Fitting a nanobody to a Streptomyces GIY-YIG nuclease family protein

This site on a GIY-YIG nuclease family protein from Streptomyces mixes oily side chains with charged and polar ones, across helices, a short stretch of strand and loops. A binder must cover the nonpolar surface while compensating any polar group that it deprives of water.

Target sequence: MRVQGRAREEVRAFLSEDGFREHRLYVLEIAGSHPHIKIGYSSDPWGRLTQHIGEMNRWYHTLIRAHVSEPLSDKHSGRQAEDRAHSFMRRLYPVAAPSSRETFMGTDFNAGTACVDVAVSLTKYPACA

Starting nanobody: QVQLVESGGGLVQPGGSLRLSCVASGFTISTSIINWFRQAPGKEREFVAGVPSGGIPWYYADSVKGRFTVSRDDAKNTVYLQMNSLKPEDTGVYYCKRRSPTSAKALWGQGTQVTVSS

Backbone model:
């Protein structure tokens, strides 16, 4: 699909600057019968995106946009940032989200990318004690 | 070519106010996430506030919540940080930062010095 191919190509271009096996958060905007946002963490974001696209295809969903965060230093930081991003999303959409830990219905992709980028920034640059 | 330039820093007494500007050139801020950070002497850089696009709530570090306000003017390609009720612990160099849409490398401004001292 034209939209899905463009979204995937943008992620590929982004990752090719830095390497494909870094700890990152990602945001997926998914269209179909149940439109939703997925926010997750992976140490292999390209592989994880490919897996998600396979799942979308099986359930007649389509990737509209994707966002990949700046890298985090390790798995622990990645999971911390992921938890923060999920918490920020739940605060923004307390009634409609989430249908699971990483899936948010009735939400906005830009809100997801903002929550992820702020969560990563807070994890990489924490306030002084 | 592509850059962020902070300005508006200076020396101010405790309880005073300053308004910082972050002017973008070479790209449009309307689709960018631009965040404010600060670094005190001898300390690591820390997150201050986020300026997301489109109706999304602003995020503030707890230490500045209620005192600092972020805003943006897309027509002037500028992001602002209004700092009120300034404290000596707010002293530091303030930076704005943009995540590149096509690269993992962040774009940082050069910073503007804020000094809060009696």

All structures, and all verdicts on whether binding rises, falls or holds, are computed rather than measured. Numbering runs sequentially along each chain, not by an antibody scheme. Every edit is in the binder, and each variant is built on and compared with the template, the best design so far.

Problem: How do N35G in CDR1, Y59F in CDR2 and R99Y in CDR3 affect the starting design?

Solution: The variant ranks far worse, and its pose changes. Binder Arg99 hydrogen-bonds to target His67 and the Val68 backbone, whereas tyrosine lies against target Thr113 and Ala114 and bonds to Asp117. Glycine loses the light contacts of binder Asn35, and Phe59 keeps target Phe88 but trades Val118 for Arg91 and Leu92.

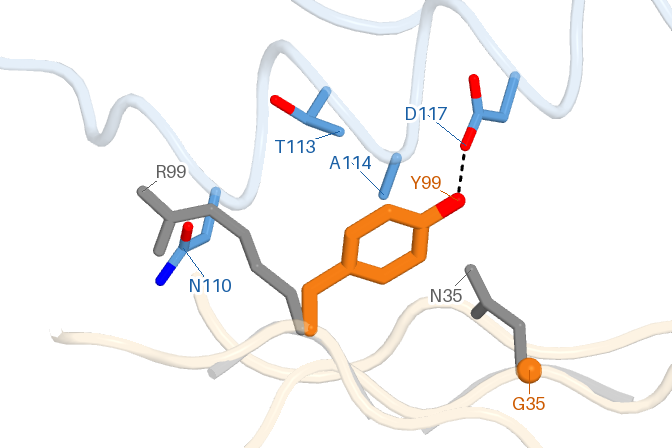
R99Y and N35G near target Thr113 and Asp117, with the old binder laid onto the new pose, old side chains gray, new ones orange and target residues blue. Each close-up shows one of several predicted models, with close polar atoms joined by dashes; the text goes by what most predictions agree on, which may be fewer bonds.

Problem: What follows from N35W with the CDR3 edits S103N and A106K?

Solution: Predicted affinity decreases sharply, and no reliable pose emerges. All three original residues only graze the target, Asn35 doing so at target Asp117, Val118 and Ser121. Tryptophan may be too bulky there, though its effect is not isolated.

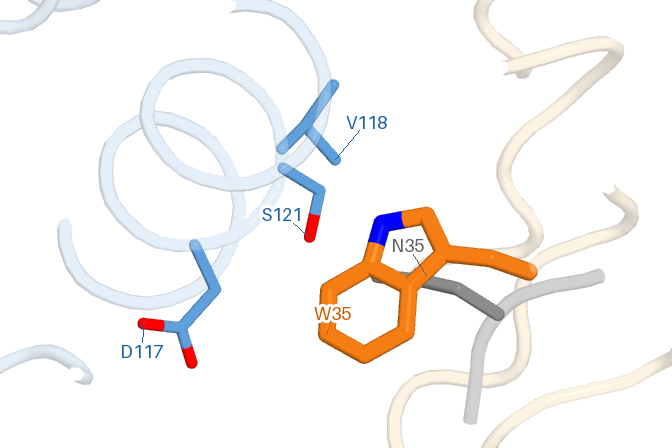
N35W beside target Asp117, Val118 and Ser121.

Problem: Where does a variant with Y59I, plus K97Y and S103E in CDR3, rank?

Solution: It ranks far worse and cannot be placed with confidence. In the template, Tyr59 rests on target Phe88 and Val118, and binder Lys97 forms a salt bridge with target Glu70. Removing that positive charge while adding an acid near target Glu17 plausibly suits this acidic region poorly.

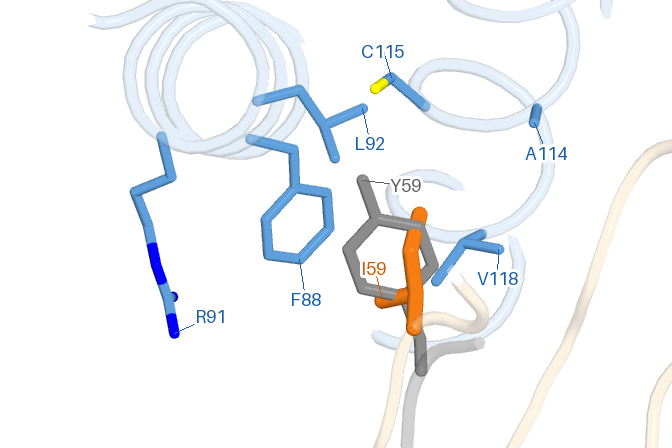
Y59I with target Phe88, Leu92 and Val118.

Problem: How do N35Y, R99L and S103Y fare together?

Solution: They are far inferior by the score, leaving the pose uncertain. Leucine cannot reproduce the side-chain hydrogen bonds of binder Arg99, and two large rings replace small residues that only brush the target.

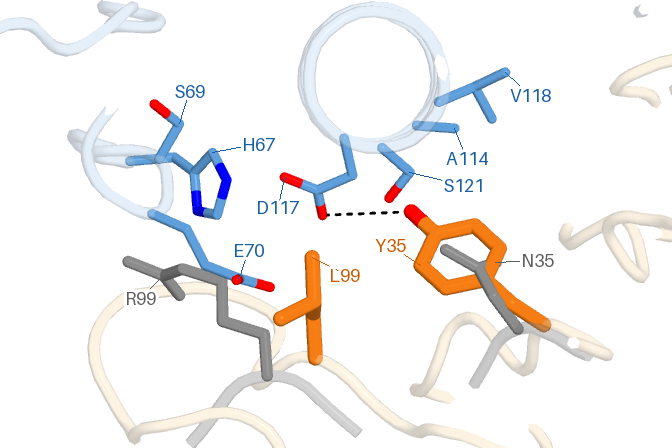
R99L and N35Y with target His67, Glu70 and Asp117.

Problem: What happens with I33Y in CDR1 and P52N and I56E in CDR2?

Solution: This variant ranks worse. Binder Ile33 covers target Thr113, Ala114 and Asp117, but tyrosine keeps only Thr113. Glutamate loses the contact of binder Ile56 with target Ala111, while position 52 still just skims Ala114. Reduced nonpolar packing is a likely cause.

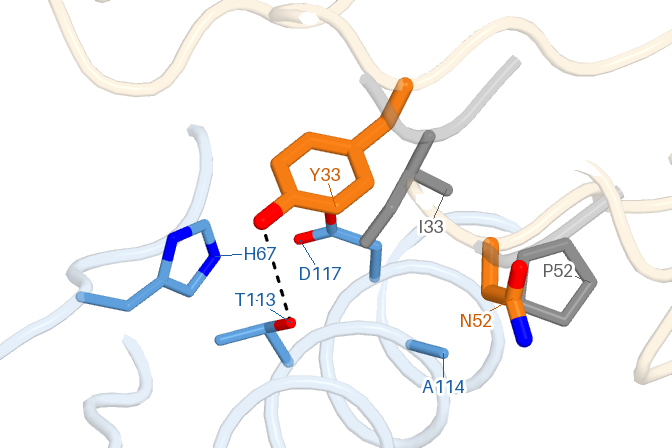
I33Y and P52N near target Thr113, Ala114 and Asp117.

Problem: R99K, S100N and S103R all lie in CDR3. What is their effect?

Solution: Predicted affinity decreases. Binder Lys99 keeps the bond to the target's Val68 backbone but not the one to His67, and binder Asn100 stays marginal. A new salt bridge from binder Arg103 to target Glu17 is apparently too little compensation.

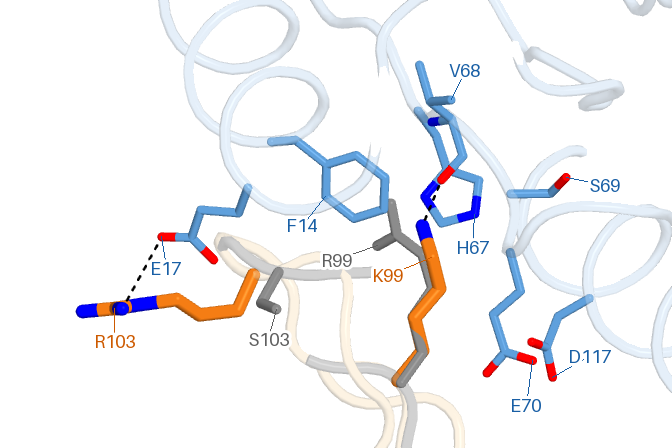
R99K and S103R with target Glu17, His67 and Val68.

Problem: How does N35L do alongside K97D and P101N in CDR3?

Solution: The variant ranks far worse, with no dependable pose. Aspartate puts a negative charge where binder Lys97 pairs with target Glu70, so repulsion is a reasonable inference. The other edits replace residues with only faint contacts.

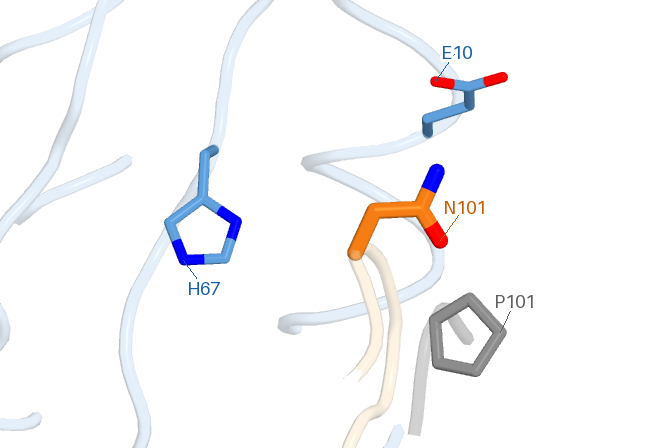
P101N near target Glu10 and His67, with the variant laid onto the template's pose.

Problem: What comes of I33E, Y59A and, in CDR3, A104I?

Solution: Predicted affinity decreases greatly, and the complex is left unresolved. Position 33 gains a charge beside target Asp117, and position 59 loses the ring that meets target Phe88. Isoleucine also adds bulk where binder Ala104 fits against target Phe14 and Asp18.

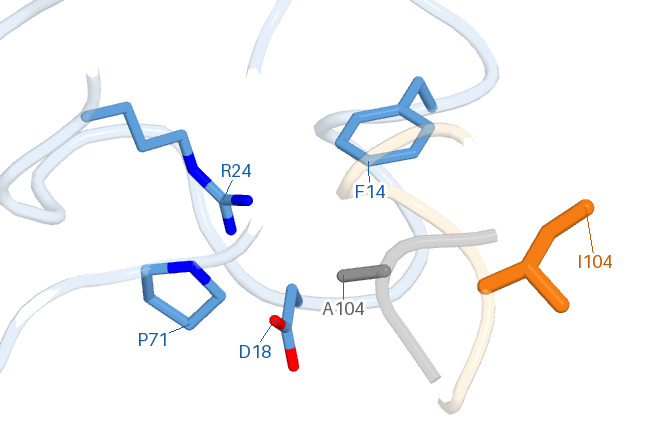
A104I near target Phe14 and Asp18, with the variant laid onto the template's pose.

Problem: I33D, I56N and T102R alter one residue in each CDR. How do they rank?

Solution: They rank far worse and yield no trustworthy pose. Two isoleucines that lie against a target helix become polar, and binder Asp33 may repel target Asp117. The original binder Thr102 hardly meets the target.

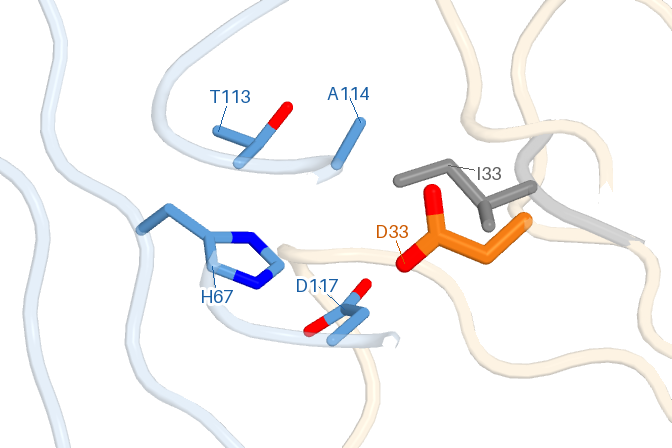
I33D near target Thr113 and Asp117, with the variant laid onto the template's pose.

Problem: What do I33L, Y59H and S103H do?

Solution: The rank is about unchanged, so the template stays. Binder His59 retains target Phe88 and Val118, suggesting that another polar ring can serve, and binder His103 remains peripheral. Binder Leu33 rests only on target Asp117, and Arg99 loses target His67, without evident net cost.

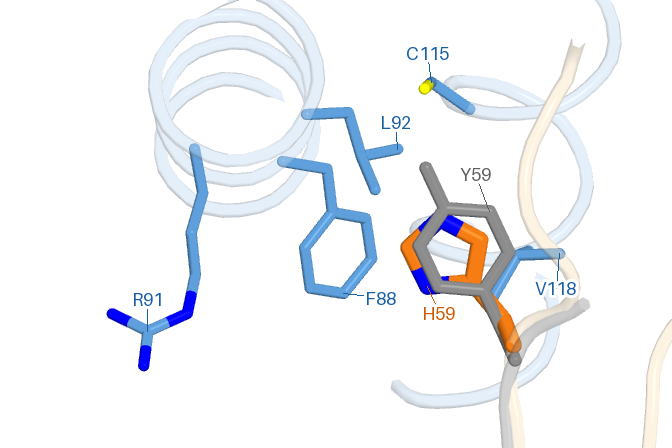
Y59H with target Phe88 and Val118.

Problem: How does the combination of I33Y, Y59S and S100G compare?

Solution: It is far inferior by the score, and its placement is uncertain. Serine lacks the ring that covers target Phe88 and Val118, and tyrosine may fit poorly against target Thr113 and Ala114. Glycine removes little contact but could loosen CDR3.

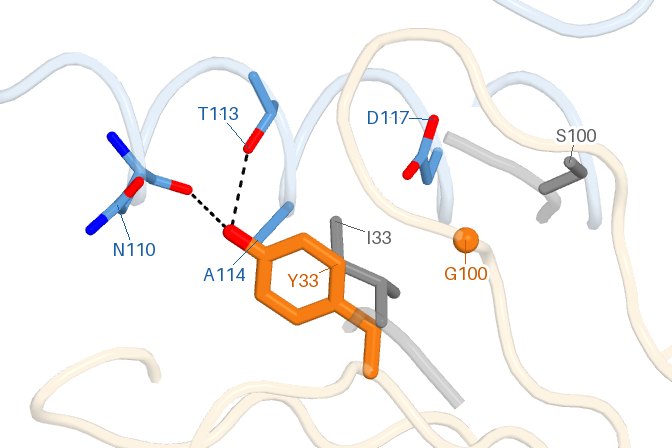
I33Y and S100G with target Thr113, Ala114 and Asp117.

Problem: What results from I33L with T102G and A104G in CDR3?

Solution: The variant ranks better and becomes the template, carrying all three edits forward. Binder Leu33 keeps the same partners as isoleucine. The backbone of binder Gly102 gains a hydrogen bond to target His67, which binder Arg99 no longer leans on, while Gly104 gives up packing against target Phe14 and Asp18. Framework Glu46 adds packing against target Cys128. Glycine may let CDR3 settle differently, but no single edit can be credited.

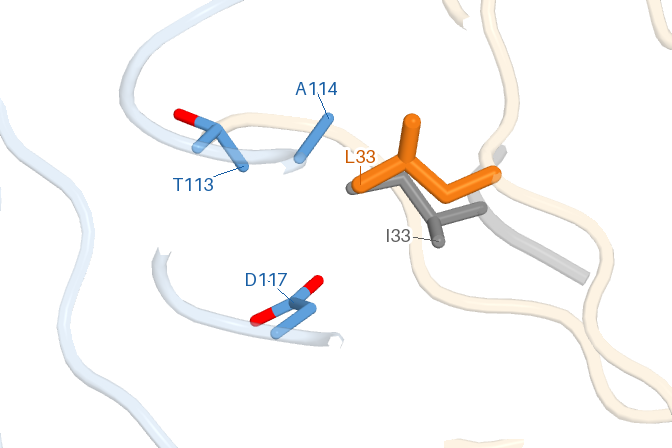
I33L with target Thr113, Ala114 and Asp117.

Problem: How does this template respond to Y59M, R99K and G104I?

Solution: Predicted affinity decreases. Binder Lys99 stays against target Glu70 but loses arginine's bond to the Val68 backbone, which may contribute. Binder Met59 adds target Cys115 to that position's partners, while the larger Ile104 in CDR3 makes only glancing contact.

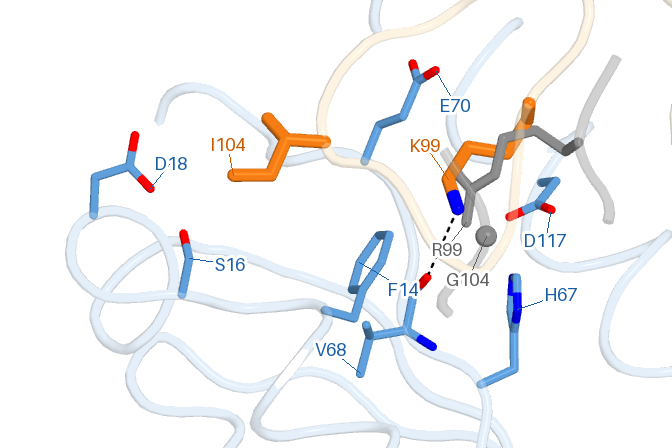
R99K and G104I with target Phe14, Val68 and Glu70.

Problem: Where do L33S, W58R in CDR2 and G104A leave the design?

Solution: It ranks far worse. Serine gives up nearly all of leucine's contact with target Thr113, Ala114 and Asp117, and framework Glu46 stops packing against target Cys128. These losses seem to outweigh the gains: binder Ala104 regains target Phe14 and Asp18 and bonds through its backbone to Glu17, and binder Arg99 pairs with target Asp117. Position 58 has no lasting target contact before or after, so contacts cannot explain its role.

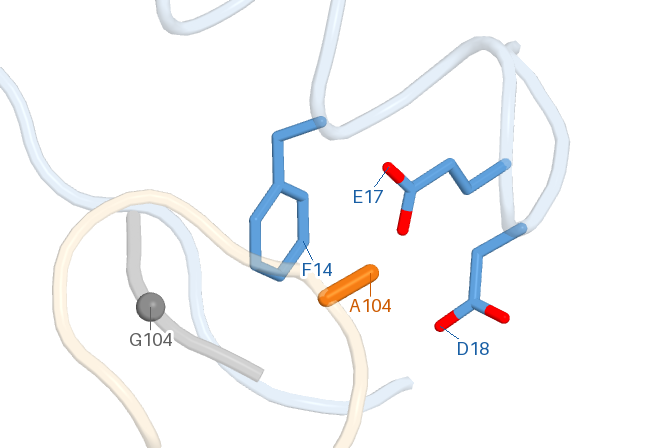
G104A near target Phe14, Glu17 and Asp18, with the old binder laid onto the new pose.

Problem: What is the effect of L33K, K97H and G102Y?

Solution: Predicted affinity decreases steeply, with no credible pose. Lysine puts a charge in leucine's packing position, and mostly neutral histidine is a poor salt-bridge partner for target Glu70. Tyrosine may also disturb the backbone shape that lets binder Gly102 reach target His67.

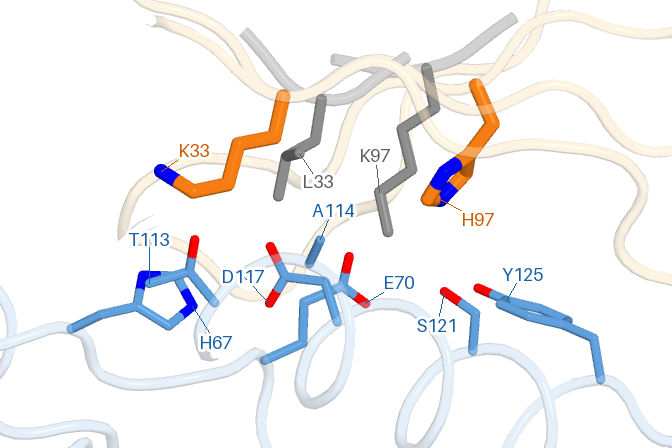
L33K and K97H with target Glu70, Thr113 and Asp117.

Problem: How do the CDR3 edits R99W, S100A and S103L fare?

Solution: They rank about level with the template and are not kept. Binder Trp99 preserves the bond to the target's Val68 backbone and lies against Phe14, Ser69 and Glu70. Like arginine, tryptophan offers a flat group with an NH donor, which may explain the tolerance. Binder Ala100 and Leu103 lose the serines' contacts with target His67 and Phe14.

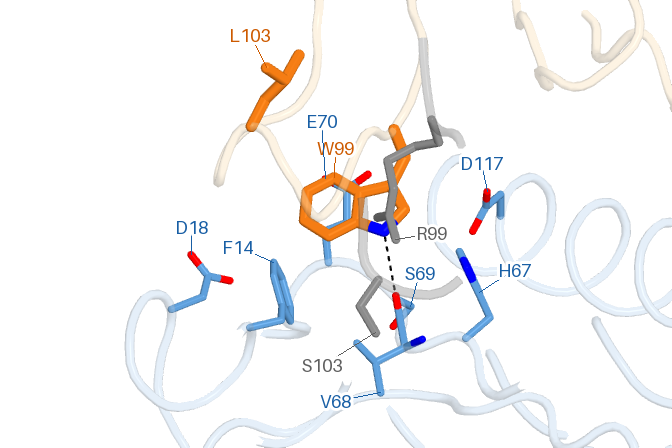
R99W and S103L with target Phe14, Val68 and Glu70.

Problem: What happens with P52L and P57I in CDR2 and A106T in CDR3?

Solution: The variant is superior by the score, and all three edits pass into the template. Neither proline holds a steady target contact in the preceding design. Now binder Leu52 nestles against target Phe88, Leu92, Cys115 and Val118, and binder Ile57 also meets Leu92. Binder Thr106 turns a faint contact with target Glu70 into a hydrogen bond, and Pro101 gains target Thr113. Covering the oily patch and satisfying the acid may both help.

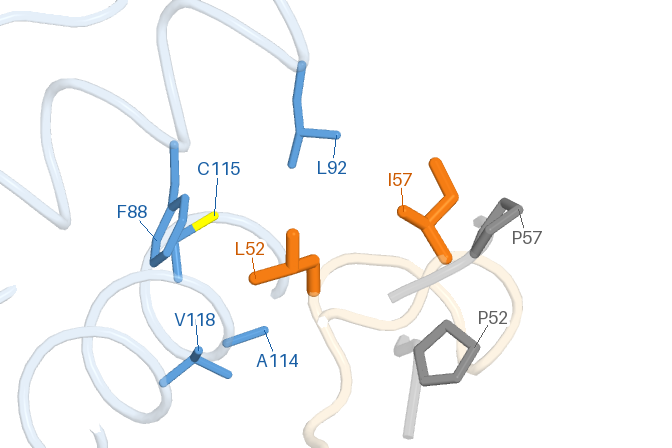
P52L and P57I near target Phe88, Leu92 and Val118, with the old binder laid onto the new pose.

Problem: How do L33I, S53V in CDR2 and K105I in CDR3 compare?

Solution: Predicted affinity is essentially unchanged, and the template stays. Binder Ile33 keeps leucine's partners, and Ile105 remains at the fringe. Binder Val53 gains packing against target Leu92 while Pro101 loses target Thr113, perhaps an even trade.

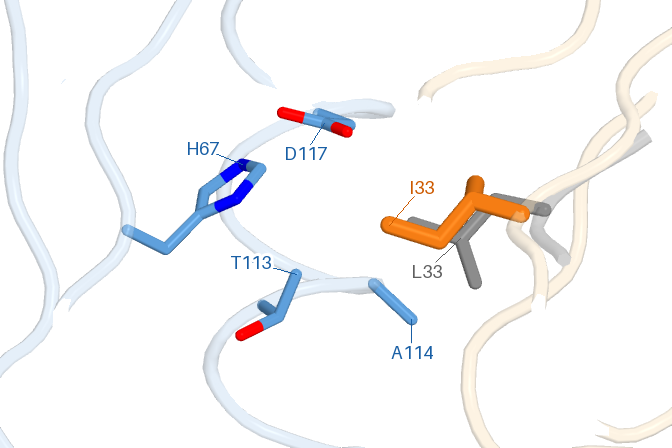
L33I with target Thr113, Ala114 and Asp117.

The best design overall carries I33L, P52L, P57I, T102G, A104G and A106T. It ranks far better than the start, and its interface is predicted with confidence.

Final sequence: QVQLVESGGGLVQPGGSLRLSCVASGFTISTSLINWFRQAPGKEREFVAGVLSGGIIWYYADSVKGRFTVSRDDAKNTVYLQMNSLKPEDTGVYYCKRRSPGSGKTLWGQGTQVTVSS

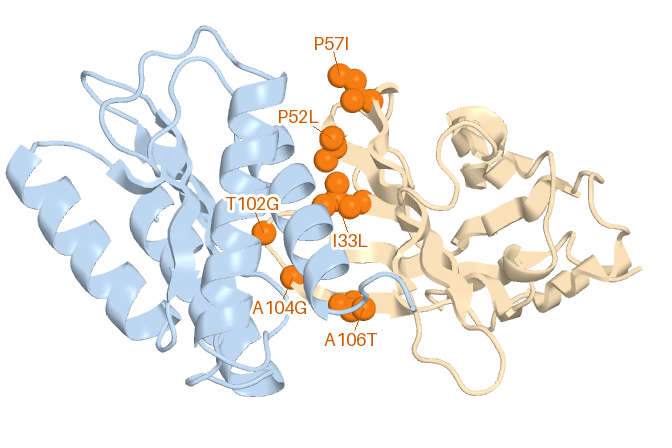
The final complex, with the target pale blue, the binder pale orange and side chains that differ from the start as orange spheres.

The predictions favor aliphatic side chains against the target's helices: leucine or isoleucine at binder position 33, and Leu52 with Ile57 over the patch around target Leu92. Binder Tyr59 covers target Phe88, Val118 and Leu122, and histidine is its only replacement seen in a variant that holds its rank. Framework Phe37, Arg45, Phe47 and Trp108, never edited, engage target Tyr125, while binder Lys43 and Glu46 meet target Cys128.

On the polar side, the predictions favor binder Lys97 and Thr106 facing target Glu70, a compact Asn35 bonding to target Asp117, and a flat donor, arginine or tryptophan, at position 99 for the target's Val68 backbone. Glycine at binder position 102 offers its backbone to target His67.

They disfavor charged, very small or aromatic residues at 33, glycine or large hydrophobic residues at 35, loss of the positive charge at 97, and lysine, leucine or tyrosine at 99. Because every variant combines edits, each of these preferences remains an inference.